# Antibody mutations against a DUF1318 domain-containing protein

The starting design was an antibody Fv set against a short loop and an adjoining helix of its target, a DUF1318 domain-containing protein from Gammaproteobacteria.

Starting design: VH: EVQLQQSGAELVRPGSSVKISCKGSGYDFTSYRTNWVKQRPGQGLEWIGQIKPEKGETNYNGKFKGKATLTADKSSSTAYMQLSSLTSEDSAVYFCASDNKKTGHAMQFWGQGTSVTVSS VL: DIVLTQSPASLTVSLGQRATISCRASESVELLGITFMHWYQQKPGQPPKLLIYRASILESGIPARFSGSGSRTDFTLTINPVEADDVATYYCQQSKDKPFTFGGGTKLEIK

Target: MKKFLVSTFIALLTLSSVTISTASHAQQMTLQQAMDQLQQAKANGWVGEQPNGYLGVVEQTATAQQIAERINEARRQEYTRIAEENDIAVADVELLAGKRAIERSASGHFIKVDGQWRKKP

Predicted structure:
Amino acid sequence: MKKFLVSTFIALLTLSSVTISTASHAQQMTLQQAMDQLQQAKANGWVGEQPNGYLGVVEQTATAQQIAERINEARRQEYTRIAEENDIAVADVELLAGKRAIERSASGHFIKVDGQWRKKP
Amino acid sequence: EVQLQQSGAELVRPGSSVKISCKGSGYDFTSYRTNWVKQRPGQGLEWIGQIKPEKGETNYNGKFKGKATLTADKSSSTAYMQLSSLTSEDSAVYFCASDNKKTGHAMQFWGQGTSVTVSS
Amino acid sequence: DIVLTQSPASLTVSLGQRATISCRASESVELLGITFMHWYQQKPGQPPKLLIYRASILESGIPARFSGSGSRTDFTLTINPVEADDVATYYCQQSKDKPFTFGGGTKLEIK
């Protein structure tokens, strides 16, 4: 049973710790650059957390789109790895991660509730 | 329409072997695991083991190691269980059942069962 | 091995009443917030039929009078109202750890 590895991953869903394991093509933005900008992008209301485990674009700018895209690519890879290691569906990992990400979102950051963006109280 | 069609009843002698088949249709055979379950007359259900058809990977209940051998043929969507060195304790109905990750590995589809009677 | 203890072993109820069947696991059947406990119905001469998976999710085609609840080690199958077609033996089963294990069964009868 690999419960410890999954618990560690849930704590590691903070994006600052995932950068080294996956290199992928950025649309002019690296994963590290997206991670460095993520907290400011959330504070500015550009992106927000969704129940599906992925960032959504709240304000449609090229920068917001690049941040969400790069981080979501890394998240997808990590969710797939965890799902394989624990013999569970990727969708279950995504939903767990989304619930955690919404719970950990700062007051004033956008979260998606019932299909609508709102600021977390 | 999903179906698991098992081979017919077997009447066999002690010490012999039997091979039971389970043919799946109406679902993606390689994305499901095929489980085997034993039920003696008037008794409960006992998991024997499972096979993942993609690579032929098996897991057995330790109680059935050396008794049961699980194989699968992807091209015919058929799983097999061979029972060896049969004794009266092996007289039971044997079910195949398919699970996947989506249901948390609940056994969603069941064959009709194959009766094995070991008679001296 | 995870041992599942069902109670009662036998249950007699009137048509239209509520039936409640308990399953207790010897250790948690939860992993990453996902519960790996399932319920089956079996009538004589038939294979088991999946009723509820992951403790509380109703399988397609199963009437809404069947429901499941519980977490970690303690689980309940509820049939409300009980109908004549529900005469059967009910089994809980865990898929968290191998070997997969079943409860001993609960025979439901109508008086």
């Amino acid at each position: 049973m690999k419960k410890f590895l999954v618990s560690t991953f849930i704590a590691l869903l903070t994006l600052s710790s995932v950068t080294i394991s996956t290199a992928s093509h950025a649309q002019q933005m690296t994963l590290q650059q997206a991670m460095d900008q993520l907290q400011q992008a959330k504070a500015n209301g550009w992106v927000g957390e969704q129940p599906n485990g992925y960032l959504g674009v709240v304000e449609q700018t090229a920068t917001a789109q690049q941040i969400a895209e790069r981080i979501n690519e890394a998240r997808r890879q990590e969710y797939t790895r965890i799902a394989e290691e624990n013999d569970i569906a990727v969708a279950d990992v995504e939903l767990l991660a989304g619930k955690r990400a919404i719970e950990r979102s700062a007051s004033g950051h956008f979260i998606k509730v019932d299909g609508q963006w709102r600021k977390k109280p | 329409e999903v179906q698991l069609q098992q081979s017919g009843a077997e009447l066999v002698r002690p010490g012999s072997s039997v091979k039971i088949s389970c043919k799946g249709s109406g679902y993606d055979f390689t994305s499901y695991r095929t489980n085997w379950v034993k039920q003696r007359p008037g008794q409960g259900l006992e998991w024997i083991g499972q096979i993942k058809p993609e690579k032929g990977e098996t897991n057995y209940n330790g109680k059935f190691k050396g008794k049961a051998t699980l194989t699968a043929d992807k091209s015919s969507s058929t799983a097999y269980m061979q029972l060896s060195s049969l004794t009266s304790e092996d007289s039971a109905v044997y079910f195949c059942a398919s699970d996947n990750k989506k249901t948390g590995h609940a056994m969603q589809f069941w064959g009709q069962g194959t009766s094995v009677t070991v008679s001296s | 091995d995870i041992v599942l203890t069902q109670s009662p072993a036998s249950l007699t109820v009137s048509l239209g009443q509520r039936a409640t069947i308990s399953c207790r696991a010897s250790e948690s059947v939860e992993l990453l917030g996902i519960t790996f406990m399932h319920w089956y119905q079996q009538k004589p001469g038939q294979p088991p039929k999946l009723l509820i998976y992951r403790a509380s999710i109703l399988e397609s085609g199963i009437p809404a009078r069947f429901s499941g609840s519980g977490s970690r080690t303690d689980f309940t199958l509820t049939i409300n109202p009980v109908e004549a077609d529900d005469v059967a033996t009910y089994y809980c089963q865990q898929s968290k750890d191998k070997p997969f294990t079943f409860g001993g069964g609960t025979k439901l009868e109508i008086k």

Numbering runs sequentially along each chain. All structures and binding effects here were computed, not measured.

The heavy chain converged on target D87: heavy-chain R33 and K101 formed salt bridges with it, and heavy-chain H105 hydrogen-bonded to its backbone. Heavy-chain K101 also lay along target D87, I88 and A89. Light-chain L32 rested on target N86, light-chain I34 and F36 on target I88, and target D92 met light-chain I34 while pairing with light-chain R54.

Round 1. Light-chain L31V gave a predicted loss. The leucine, in CDR-L1, only grazed target N86, yet with valine the complex could not be placed reliably. So faint a contact does not readily explain the loss.

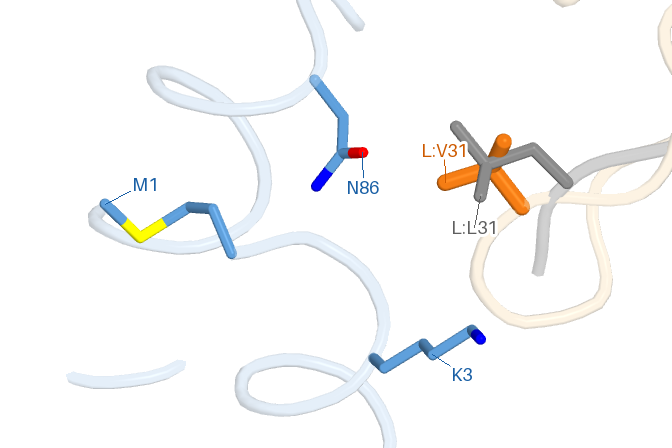
Light-chain L31V near target M1, K3 and N86, with the old side chain gray, the new one orange and target residues blue. Only one of the repeated predictions is pictured each time, with dashes for its possible hydrogen bonds; the description keeps to bonds found in a majority of the models.

Round 2. Light-chain L32K was disfavored by the calculation. This CDR-L1 leucine had leaned on target N86, and the lysine variant found no dependable binding mode. A charge may be poorly tolerated where a nonpolar side chain had packed.

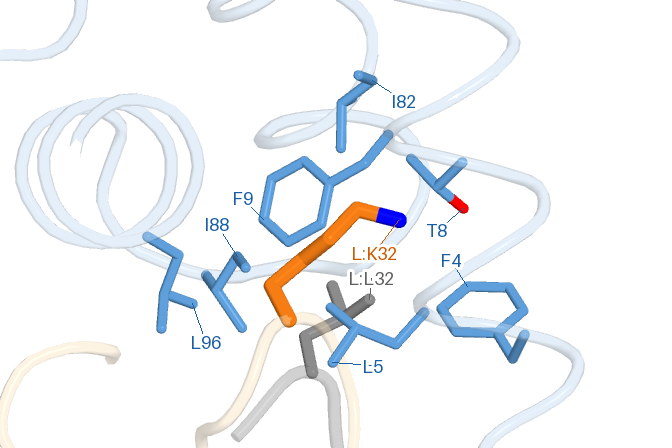
Light-chain L32K with target F4, L5, T8, F9, I82, I88 and L96.

Round 3. Heavy-chain R33H with light-chain D97V left computed binding about level, and the starting design remained the running best. In CDR-H1, the salt bridge to target D87 gave way to a glancing histidine contact, while light-chain position 97, in CDR-L3, had no lasting contact either way. The bridge may be dispensable, unless the mutations offset each other.

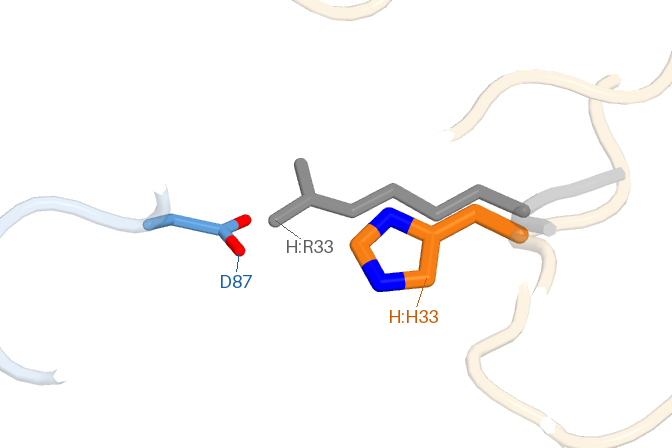
Heavy-chain R33H beside target D87.

Round 4. With light-chain R54S, computed binding went down. The CDR-L2 arginine had paired with target D92, and without it the pose became uncertain. Serine presumably lacks both the reach and the charge to engage that carboxylate.

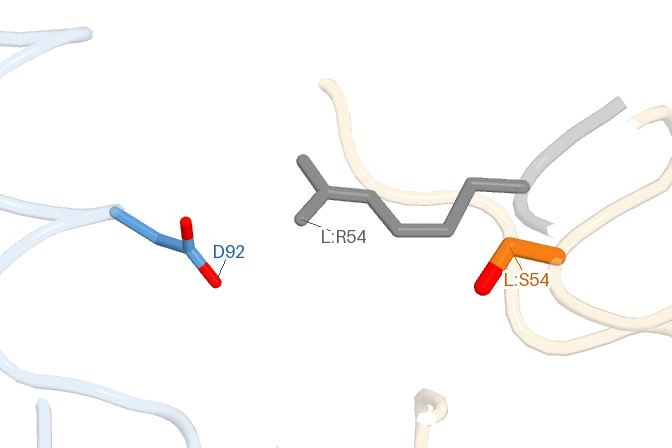
Light-chain R54S beside target D92.

Round 5. Light-chain L31R with light-chain D97N produced a predicted gain, and both entered the running best. Where leucine had brushed target N86, arginine hydrogen-bonded to its backbone; light-chain position 97 still made no persistent contact. The new bond is the likelier cause, though the paired change cannot establish that.

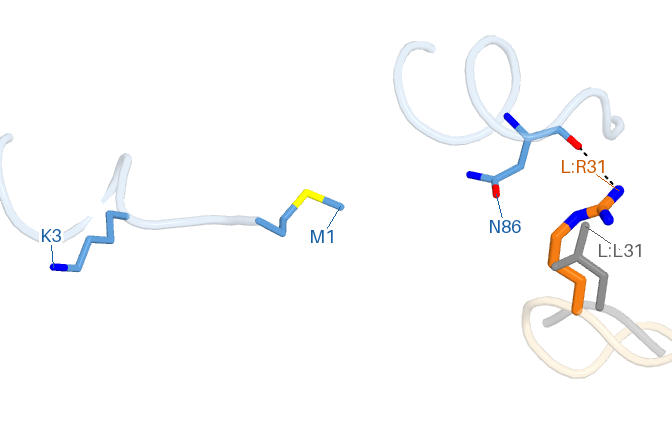
Light-chain L31R with target M1, K3 and N86.

Round 6. Light-chain R31S was computed to be unfavorable. The hydrogen bond to the target N86 backbone disappeared, the antibody shifted, and light-chain L32 came against target L5. Serine can donate a hydrogen bond, but is probably too short to deliver it here.

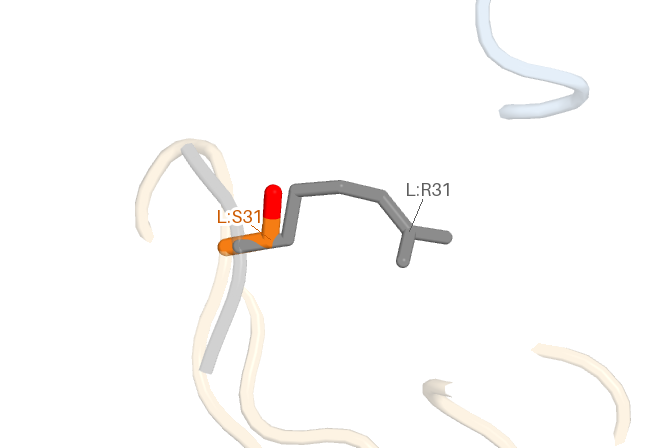
Light-chain R31S, with the old binder laid onto the new pose and no target residue near enough to draw.

Round 7. Light-chain L32T lowered computed binding. Threonine still rested on target N86, and heavy-chain H105 gained packing against target D87, so the contacts offer no clear explanation. Leucine's larger nonpolar surface may matter.

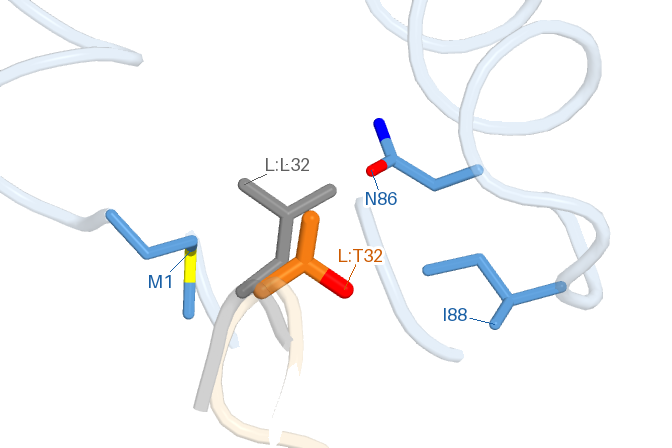
Light-chain L32T with target M1, N86 and I88, the old binder superposed on the new pose.

Round 8. Heavy-chain H105R with light-chain F36Y brought a large predicted loss. The CDR-H3 histidine had bonded to the target D87 backbone and the CDR-L1 phenylalanine had covered target I88; afterwards no trustworthy pose emerged. A longer side chain could crowd the loop, or a hydroxyl could sit badly against isoleucine, but the effects cannot be separated.

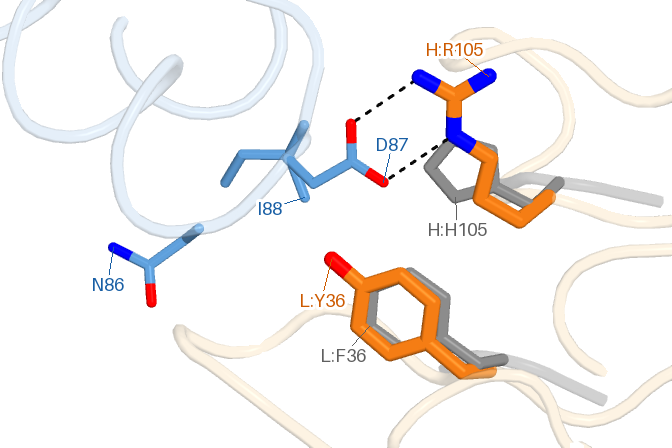
Light-chain F36Y and heavy-chain H105R around target N86, D87 and I88.

Round 9. Light-chain R31V was strongly disfavored by the calculation. Valine's side chain cannot replace arginine's hydrogen bond to the target N86 backbone, and, as in round 1, the docking was unresolved. This position appears to need length as well as a donor.

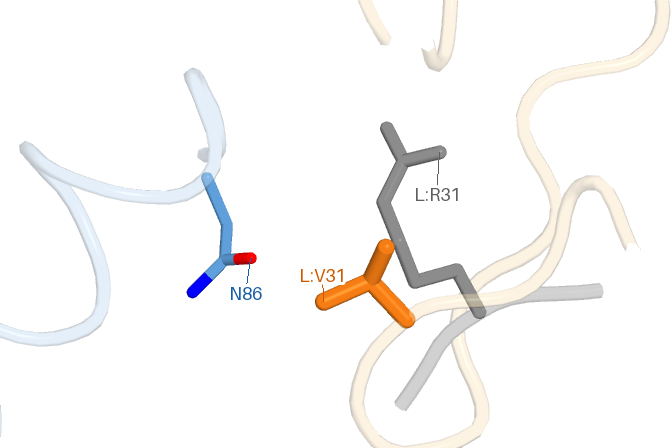
Light-chain R31V beside target N86.

Round 10. With light-chain I34V, computed binding went up, giving a new running best. The smaller CDR-L1 residue kept its contacts with target I88 and D92, while heavy-chain H105 settled against target D87 and light-chain L32 reached target I88. Trimming one methyl group may have let the neighboring side chains seat more closely.

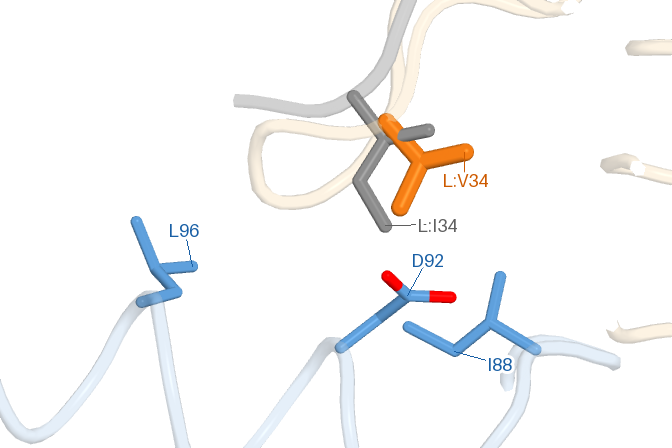
Light-chain I34V with target I88, D92 and L96.

Round 11. Heavy-chain H105G led to a predicted loss. Histidine had by now been pressing on target D87 and hydrogen-bonding to both its backbone and side chain. Glycine kept none of this, which suggests that the ring was doing real work.

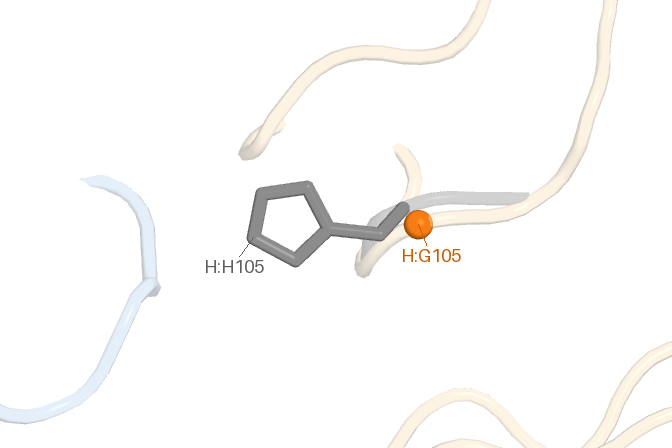
Heavy-chain H105G, with the old binder laid onto the new pose and no target residue close enough to show.

Round 12. Light-chain R31L with light-chain N97D, reversing round 5, was computed to be unfavorable. Leucine lay against target N86 without the backbone hydrogen bond. Heavy-chain K101 recovered a salt bridge to target D87 that had lapsed in the running best, but packing was lost between heavy-chain H105 and target D87, and between light-chain V34 and target I88. The round 5 pair seemingly helped sustain that closer fit.

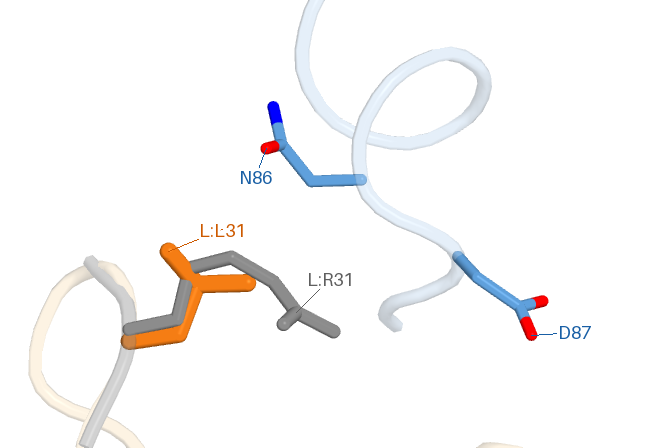
Light-chain R31L with target N86 and D87.

Round 13. Light-chain L32Y sent computed binding down. Tyrosine retained leucine's contacts with target N86, I88 and L96 and added target I82, so missing contacts do not account for the result. The rigid ring and its hydroxyl may suit this largely aliphatic patch less well.

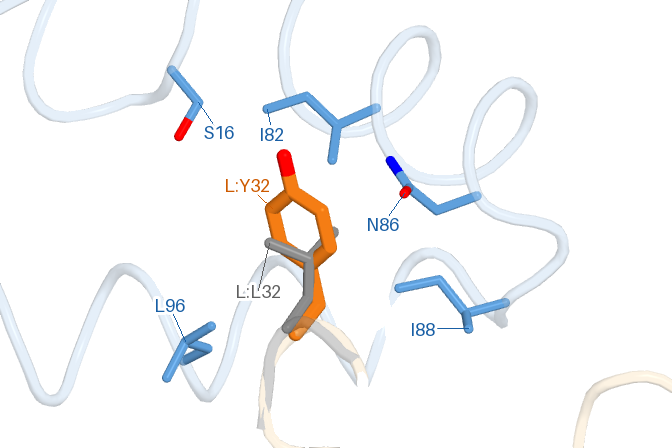
Light-chain L32Y with target S16, I82, N86, I88 and L96.

Round 14. Heavy-chain R33K made essentially no predicted difference, and arginine stayed. Lysine preserved the salt bridge to target D87. Together with round 3, this suggests a fairly tolerant position.

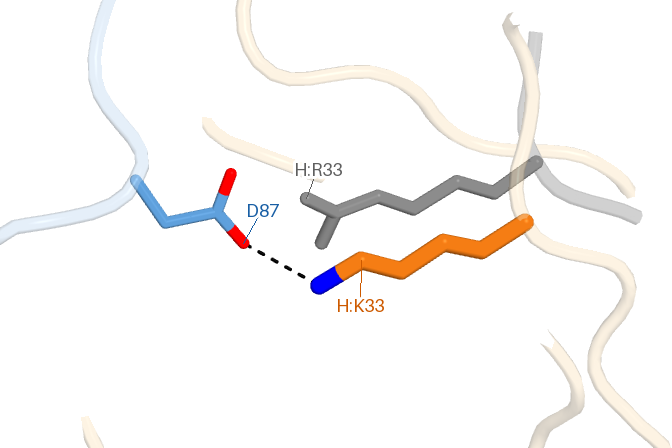
Heavy-chain R33K beside target D87.

Round 15. With light-chain L32H and light-chain F36W, computed binding fell sharply. Leucine had spanned target N86, I88 and L96, with phenylalanine also on target I88, and the variant could not be docked convincingly. Bulkier rings may have overcrowded that shared surface, though neither mutation can be blamed alone.

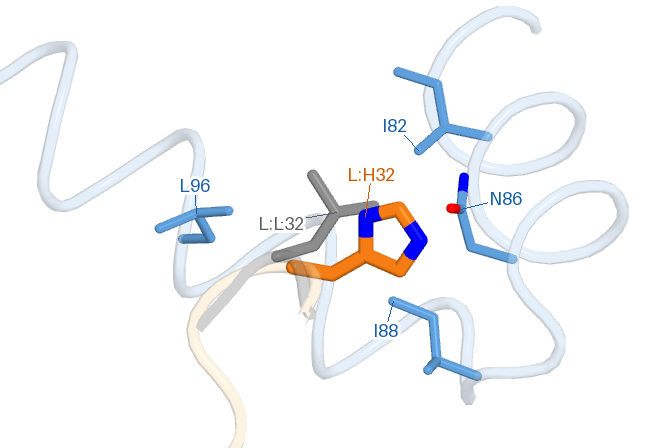
Light-chain L32H with target I82, N86, I88 and L96, the variant laid onto the earlier design's pose.

Round 16. Heavy-chain K101R was favored by the calculation and was kept. Like lysine, this CDR-H3 arginine ran along target D87, I88 and A89, but it also reached target E84 and formed salt bridges with both acidic residues. Its longer reach and broad guanidinium group probably let it span the carboxylates.

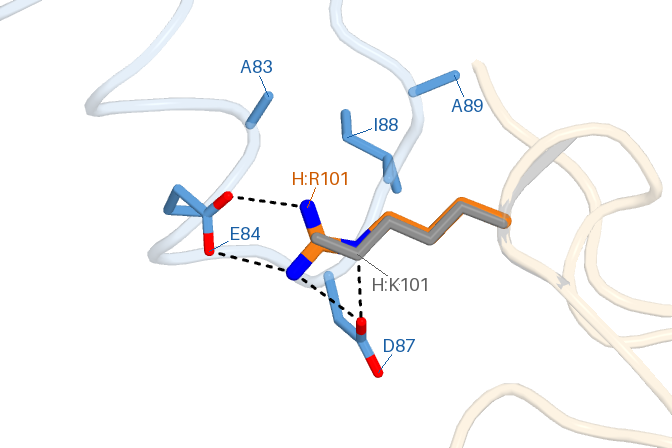
Heavy-chain K101R with target A83, E84, D87, I88 and A89, the old binder superposed on the new pose.

The best design overall carried heavy-chain K101R and light-chain L31R, I34V and D97N. It showed a large predicted gain over the start, with moderate confidence in the modelled interface.

Final design: VH: EVQLQQSGAELVRPGSSVKISCKGSGYDFTSYRTNWVKQRPGQGLEWIGQIKPEKGETNYNGKFKGKATLTADKSSSTAYMQLSSLTSEDSAVYFCASDNRKTGHAMQFWGQGTSVTVSS VL: DIVLTQSPASLTVSLGQRATISCRASESVERLGVTFMHWYQQKPGQPPKLLIYRASILESGIPARFSGSGSRTDFTLTINPVEADDVATYYCQQSKNKPFTFGGGTKLEIK

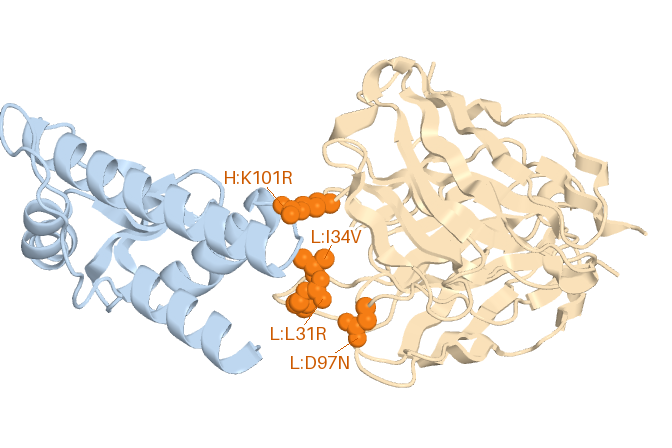
The whole final complex, with the target pale blue, the binder pale orange and side chains that differ from the start as orange spheres.

Against this target, the predictions favor positive charge facing the acidic residues: arginine at heavy-chain 101 for target E84 and D87, and at light-chain 54 for target D92. Heavy-chain 33 also faces target D87, but accepted lysine as readily as arginine. They also favor side chains able to hydrogen-bond to the loop's backbone, namely arginine at light-chain 31 for target N86 and histidine at heavy-chain 105 for target D87.

Around target I88 and L96, the calculations prefer closely fitted nonpolar residues: light-chain L32, V34 and probably F36, which was only ever changed alongside another position. Light-chain N97 was carried along without evidence of its own contribution. The predictions argue against short side chains at light-chain 31 and 54 or heavy-chain 105, and against charged, polar or aromatic replacements at light-chain 32, where touching more of the target did not improve computed binding.